# Designing a small binder for SecB

This site on SecB, the protein-export chaperone from Ruegeria pomeroyi, poses a problem of mixed chemistry. A strand bearing lysines lies beside helices that mingle leucines with polar and acidic side chains, so a binder must cover nonpolar surface without stranding charges or hydrogen-bonding groups.

Target sequence: MAETDAAAAQQPPQIQMRVLGQFIRDMSFENVMAQRGASGDVQPDVNVQVNLDAKKRSTDNQYEIAIKLNITSKAKGMDDVLFVFEIDYCGIFHVEGVPNEQLHPFLLIECPRMLFPFLRRIVSDITRDGGYPPLNLDNIDFMALYRSELARQQAAAQAEQKADA

Starting minibinder, 77 residues: GFYEFILKDGRLLIRLSPFKSKEEGKIFYDILKEIEKYVDSMEYPPYGVSVELTKEQVEKIKPILEKEFGVKIKEEQ

Folding the sequences together gives this model.
């Protein structure tokens, strides 16, 4: 313990990231077409909304990171909903050695990247089990997502500041 | 970096922008470590850091942030 602390102070930081566990925190699948008794071949038009959530736990170096998906599939060219799928997928991480200025983006970019392949598989499996062609999610650019949310908050803060002046 | 501290209904929100130096990150980390002394957990939304504080925790944390770190806290209803 003390030896590794001294070594870390004398050399470039070594990032230690371990997934301690991962799980579905909450999930719902609403098979709207099936519940309405409707059937038939329709071309789907799928919308996917992604939200990230992270939390520092009371245990040192432990964080909870969640990817929240809201997926709506509609008949193409119509407003008829085929299904709605919501999932909150969580991972518990031990993260140590990340430079201070990089911690926030690390938790919201790198950690979700570690979870996403598993989430992608769940979405494919659940949509298939719902009687639809499996939905295979495209890669999510978590860096772009992170930067976009920061930019949105800065714009909102500037608008608020301008209104007060 | 970090650019705005807002306290509303016991919730402290720190709004962030990308850090451009190790020095900004160190100051930010020192602020978080100070807050961690008084709370069980903190939330990390993509746009910042958020923590729910009791009235007692606010009374302890607010003067420290203002005096030791020079933070200006915007209080909202």
């Amino acid at each position: 313990m003390a030896e590794t602390d001294a070594a870390a102070a004398q050399q470039p930081p070594q990032i230690q990231m371990r997934v301690l566990g991962q799980f579905i925190r909450d999930m719902s699948f609403e098979n709207v077409m099936a519940q309405r008794g409707a059937s038939g071949d329709v071309q789907p038009d799928v919308n996917v909304q992604v939200n990230l959530d992270a939390k520092k736990r009371s245990t040192d170096n432990q964080y909870e990171i969640a990817i929240k998906l809201n997926i709506t599939s509609k008949a193409k060219g119509m407003d008829d909903v085929l299904f709605v799928f919501e999932i909150d997928y969580c991972g518990i991480f031990h993260v140590e050695g990340v430079p201070n200025e990089q911690l926030h983006p690390f938790l919201l970019i790198e950690c979700p990247r570690m979870l996403f392949p598993f989430l992608r598989r769940i979405v494919s499996d659940i949509t298939r089990d719902g009687g639809y062609p499996p939905l295979n999610l495209d890669n999510i650019d978590f860096m772009a997502l992170y930067r976009s949310e920061l930019a949105r908050q800065q714009a909102a803060a500037q608008a608020e500041q301008k209104a007060d002046a | 970096g970090f650019y705005e501290f807002i306290l509303k209904d016991g919730r402290l929100l720190i709004r962030l922008s990308p850090f451009k130096s190790k020095e900004e990150g160190k100051i930010f980390y020192d602020i978080l470590k100070e807050i961690e002394k008084y709370v069980d957990s903190m939330e990390y939304p993509p746009y910042g850091v958020s923590v729910e504080l009791t009235k007692e925790q606010v009374e302890k944390i607010k003067p420290i942030l203002e005096k030791e770190f020079g933070v200006k806290i915007k209080e909202e209803q």

All structures and binding effects here are computed estimates, which only experiments could confirm. Each step made swaps in the working design, the best binder up to that point, and was compared with it.

## 1. M42F and Y47L

M42, in the binder's third strand, shared a backbone hydrogen bond with the target's K56, while loop residue Y47 rested on its Q153. The variant ranked worse and could not be placed reliably, leaving neither swap individually to blame.

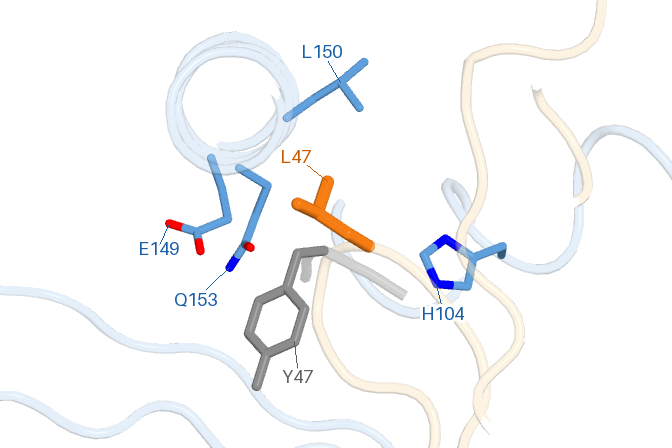
Y47L near the target's H104, E149, L150 and Q153, with the old side chain gray, the new one orange and target residues blue. Only one of the repeated predictions is pictured each time, with dashes for its possible hydrogen bonds; some don't hold up in repeat predictions, and the text doesn't count them.

## 2. P45R and K74F

Both swaps fell in loops, where P45's backbone hydrogen-bonded to the target's H104 and K74 formed a salt bridge with its D164. The modelled interaction weakened, and the pose became uncertain. Losing either the rigid ring or the charge pair could have contributed.

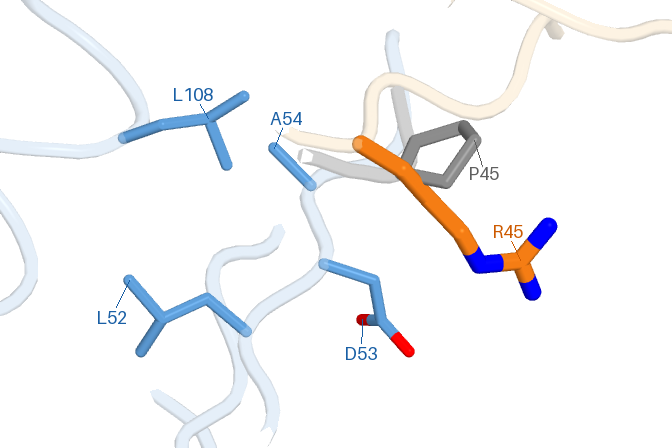
P45R with the target's L52, D53, A54 and L108.

## 3. D40N and P45A

Loop residue D40 bonded backbone to backbone with the target's S58, and P45 with the target's H104. This pair was a predicted loss, with no dependable pose. Both replacements could still make such bonds, so charge or loop shape may have mattered.

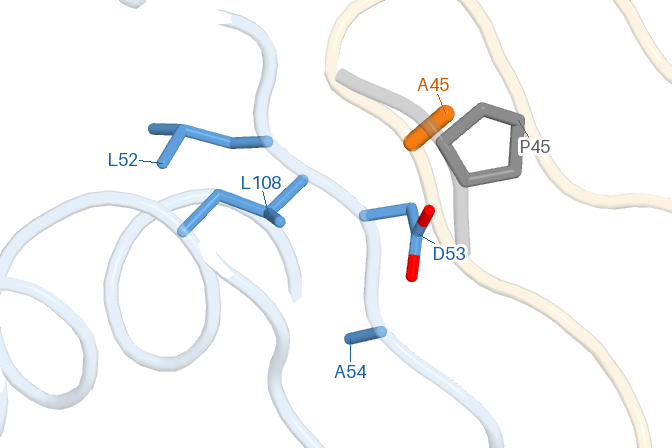
P45A alongside target residues L52, D53, A54 and L108.

## 4. L16S and M42Y

L16, in the second strand, lay against the target's H104, and M42 paired with its K56. The result ranked worse, without a trustworthy placement. Serine may have removed useful nonpolar surface, though tyrosine's effect could not be separated.

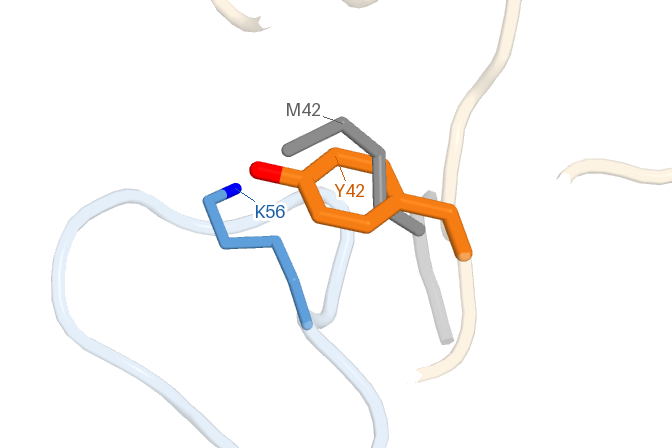
M42Y beside the target's K56.

## 5. K22N and Y44W

K22, in the first helix, touched the target's E101. Third-strand Y44 bonded to the backbone of the target's A54 and nestled among A54, K55, K56, H104 and L107. Predicted binding weakened, and no clear pose emerged. The larger ring may have fitted poorly, but the lysine's charge was also gone.

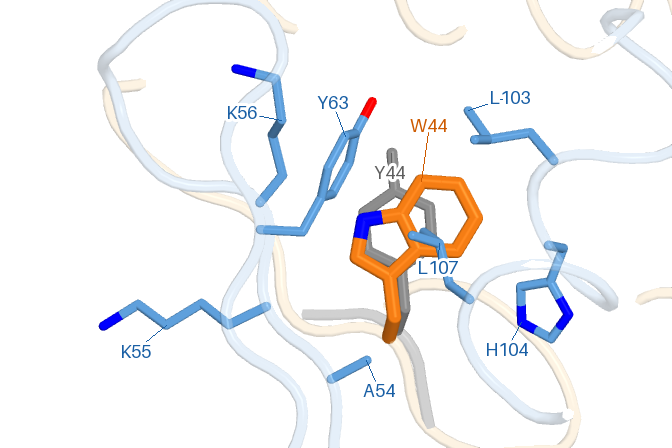
Y44W laid onto the earlier design's pose, among the target's A54, K55, K56, Y63, L103, H104 and L107.

## 6. S17V and E43D

Second-strand S17 grazed the target's L150 and Q154, and third-strand E43 brushed its A54 and K55. The swaps brought a large predicted gain, and both entered the working design.

V17 settled against the target's Q153 and Q154, while D43 remained peripheral. The binder's R15 traded a salt bridge with E160 for a hydrogen bond to Q153, its P18 reached Q154, and its K22 left E101. Valine suits strands and can cover the hydrocarbon part of glutamine, making it the likelier contributor, although it was never tested alone.

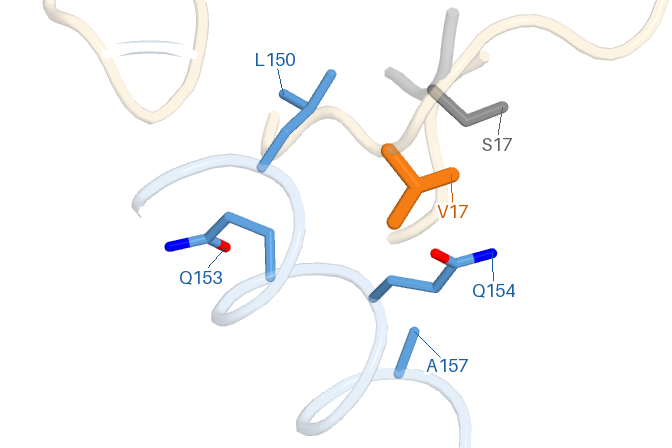
S17V facing the target's L150, Q153, Q154 and A157.

## 7. M42D

M42 still held its backbone bond to the target's K56. With aspartate, the design ranked far worse and lacked a reliable pose. Despite the nearby lysine, a short, charged residue that favors strands poorly was probably a bad substitute for methionine's nonpolar length.

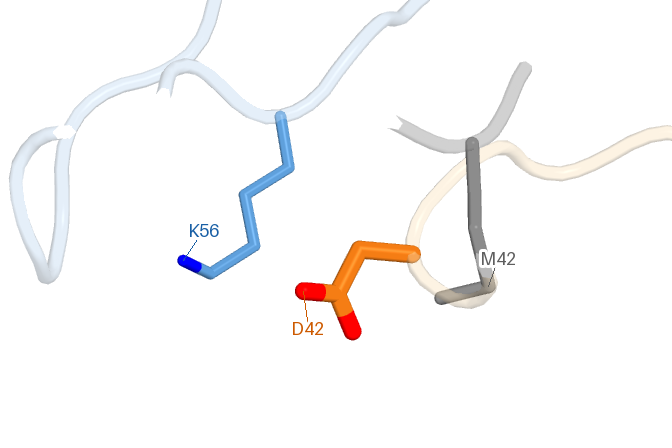
M42D next to the target's K56.

## 8. F28W and Y29L

In the first helix, F28 skimmed the target's N100 and Y29 leaned on it. The modelled interaction became much weaker, with no convincing placement. Added bulk at 28 or lost polarity at 29 might have been responsible.

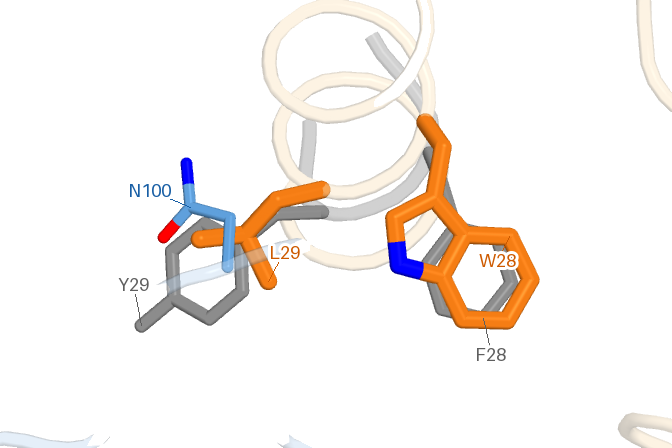
F28W and Y29L near the target's N100.

## 9. M42W

This swap again replaced the methionine paired with the target's K56. It ranked better and was carried forward.

W42 kept the backbone bond and added side-chain contact with K56, plausibly by laying its broad ring along the lysine's hydrocarbon stem. The binder's E36 gained a salt bridge to K56, while D40 exchanged its backbone pairing with S58 for other hydrogen bonds to K56 and S58. The binder's P46 and Y47 loosened from L52 and E149, respectively. The earlier phenylalanine and tyrosine had come with other swaps, so their own worth remained unknown.

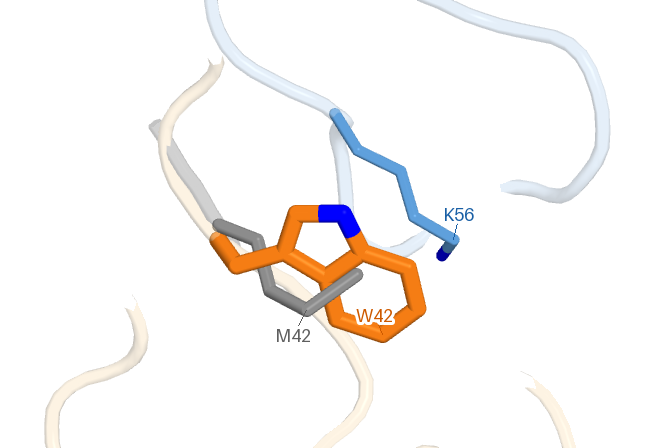
M42W with the target's K56.

## 10. G25F

G25, in the first helix, made only glancing contact with the target's N100 and E101. Phenylalanine produced a large predicted loss and an uncertain pose. This close approach probably left no room for a ring.

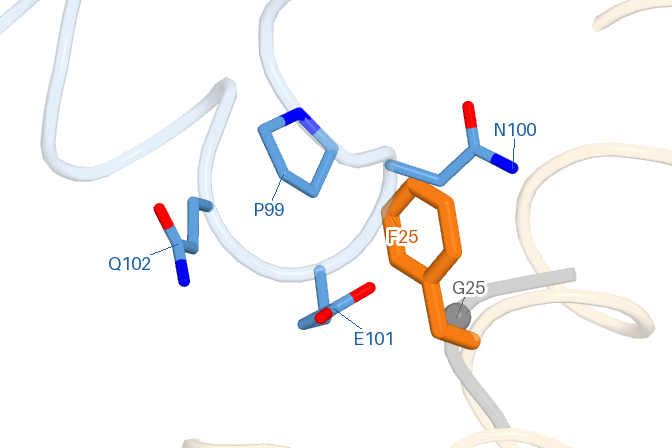
G25F overlaid on the earlier design's pose, by the target's P99, N100, E101 and Q102.

## 11. E4D and Y29T

First-strand E4 sat near the like-charged E160 of the target, and Y29 rested on its N100. The modelled interaction grew stronger, and the working design took both swaps.

T29 retained the contact and added a hydrogen bond to N100, suggesting that a short hydroxyl side chain suited that amide. D4 remained near E160, so the repulsion was not clearly relieved. Neither swap was isolated.

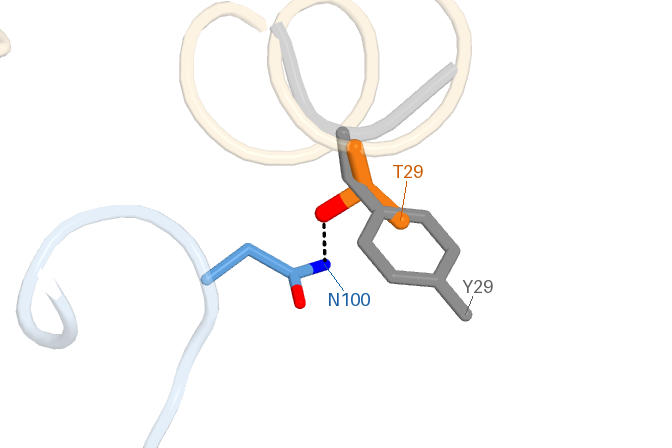
Y29T beside the target's N100.

## 12. Y47I

By then, Y47 only brushed the target's H104, E149 and Q153. Isoleucine ranked far worse.

I47 pressed against Q153, and the binder's R15 regained its salt bridge with E160. However, the binder's V17 lost Q153, Y3 lost A156, and K74 lost a salt bridge with E160. The branched side chain may have shifted the binder along the target helix, costing more than it added.

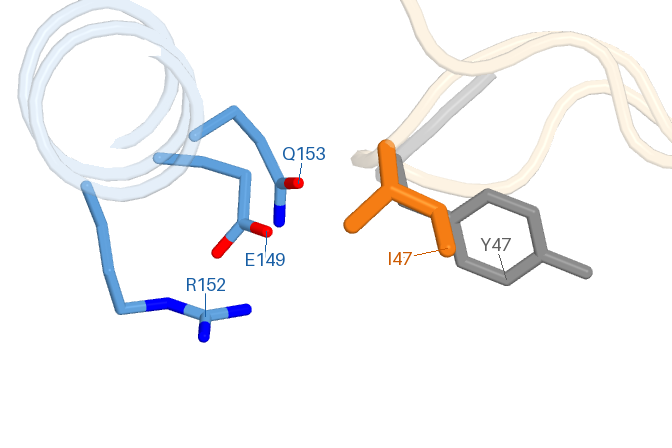
Y47I near the target's E149, R152 and Q153.

## 13. R15Y and Y44W

Second-strand R15 grazed the target's Q153, while Y44 bonded to its A54 and lay among A54, K56, Y63, H104 and L107. The predicted loss was large.

Y15 stayed marginal, and W44 kept the backbone bond but exchanged Y63 for L103. The binder's F28 and L32 reached N100, and P46 bonded to H104, but hydrogen bonds from Y3 to E160, T29 to N100 and G48 to H104 disappeared. Tryptophan may have wedged the interface out of position, consistent with step 5, though it was never tried alone.

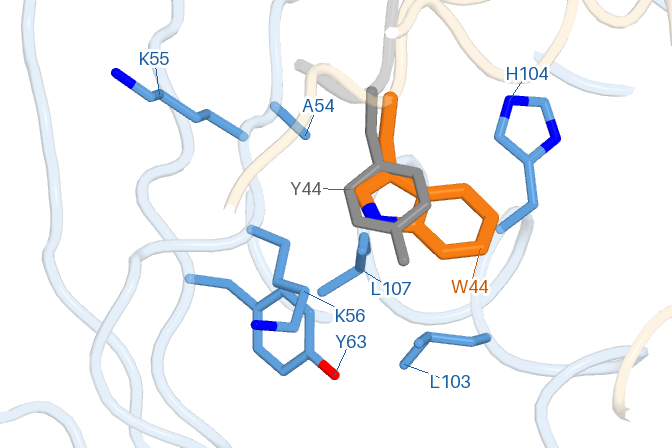
Y44W amid the target's A54, K55, K56, Y63, L103, H104 and L107.

## 14. Y3I and P46R

First-strand Y3 covered the target's A156 and A157 and hydrogen-bonded to its E160, while loop residue P46 touched its E149. Modelled binding became much weaker, and the pose was unreliable. Any attraction between arginine and E149 apparently could not offset losing the tyrosine, the proline or both.

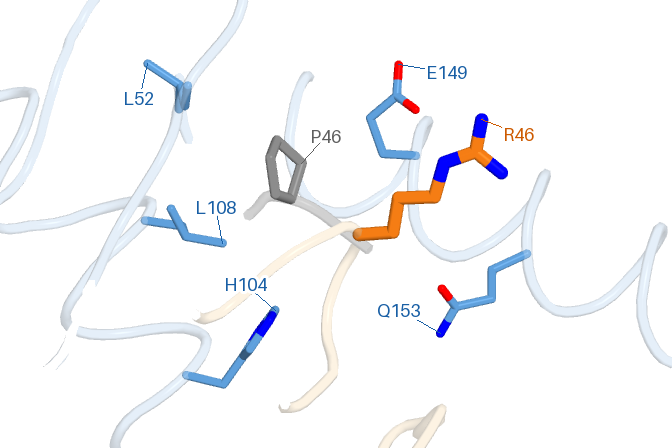
P46R with the target's L52, H104, L108, E149 and Q153.

## 15. R15K and P46L

R15 lightly touched the target's Q153, and P46 lay on its E149. The variant ranked worse.

K15 met Q153 more closely, and L46 reached the target's L108 and Y146 as well as E149. Yet the binder's Y3 lost A156, A157 and E160, suggesting that closer local contact came at the expense of the wider fit.

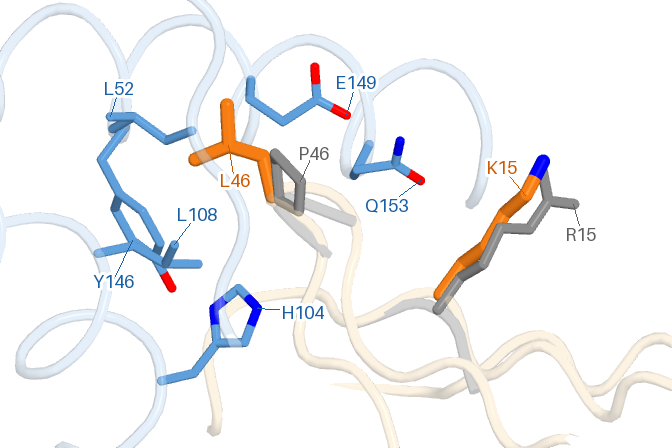
P46L and R15K among the target's L52, H104, L108, Y146, E149 and Q153.

## 16. P45S

P45's backbone still accepted a hydrogen bond from the target's H104. Serine caused a large predicted loss and left no dependable pose. Proline probably held the loop in shape, an explanation that also fitted the paired arginine and alanine swaps.

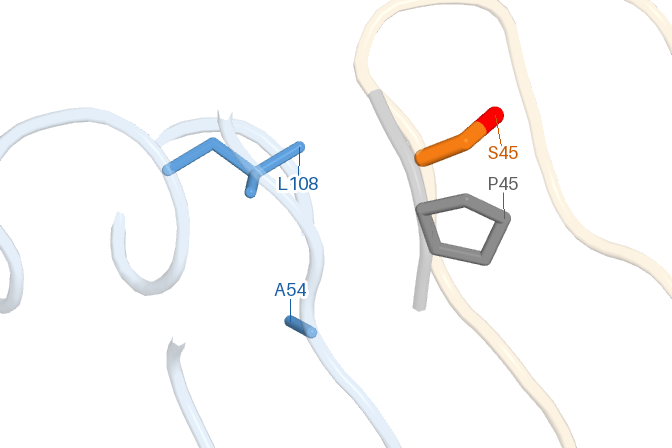
P45S near the target's A54 and L108.

## What the predictions favor

The best design came from step 11 and carried E4D, S17V, Y29T, M42W and E43D. It ranked far better than the start, with a confidently predicted interface.

Final sequence: GFYDFILKDGRLLIRLVPFKSKEEGKIFTDILKEIEKYVDSWDYPPYGVSVELTKEQVEKIKPILEKEFGVKIKEEQ

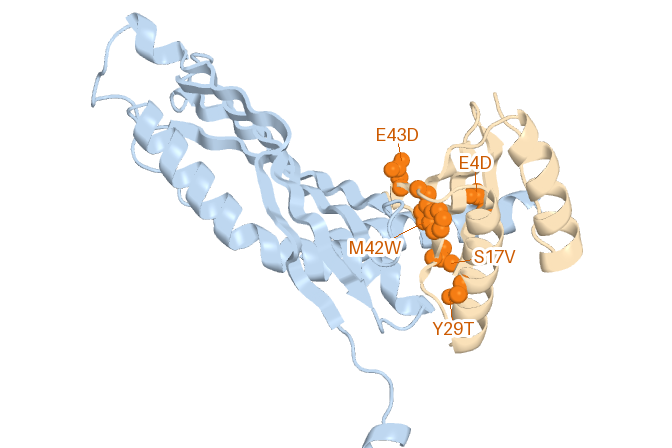
The final complex, with the target pale blue, the binder pale orange and side chains changed from the start as orange spheres.

The predictions favored a binder strand pairing with the target's A54 and K56, with tryptophan at 42 against the lysine, E36 balancing its charge, and tyrosine at 44 reaching Y63, H104 and L107. A rigid P45 and neighboring G48 offered backbone bonds to the target's H104, with L16 alongside.

Elsewhere, the preferred binder had a small nonpolar residue at 17 against the target's Q153 and Q154, a short hydroxyl at 29 for N100, and Y3 and K74 engaging E160. Support for these came from contacts and paired swaps.

The clearest things to avoid were aspartate at 42, a bulky ring at 25, isoleucine at 47 and losing proline at 45, with weaker evidence against enlarging 44 or replacing P46. Added local contact was favored only when the wider interface largely held.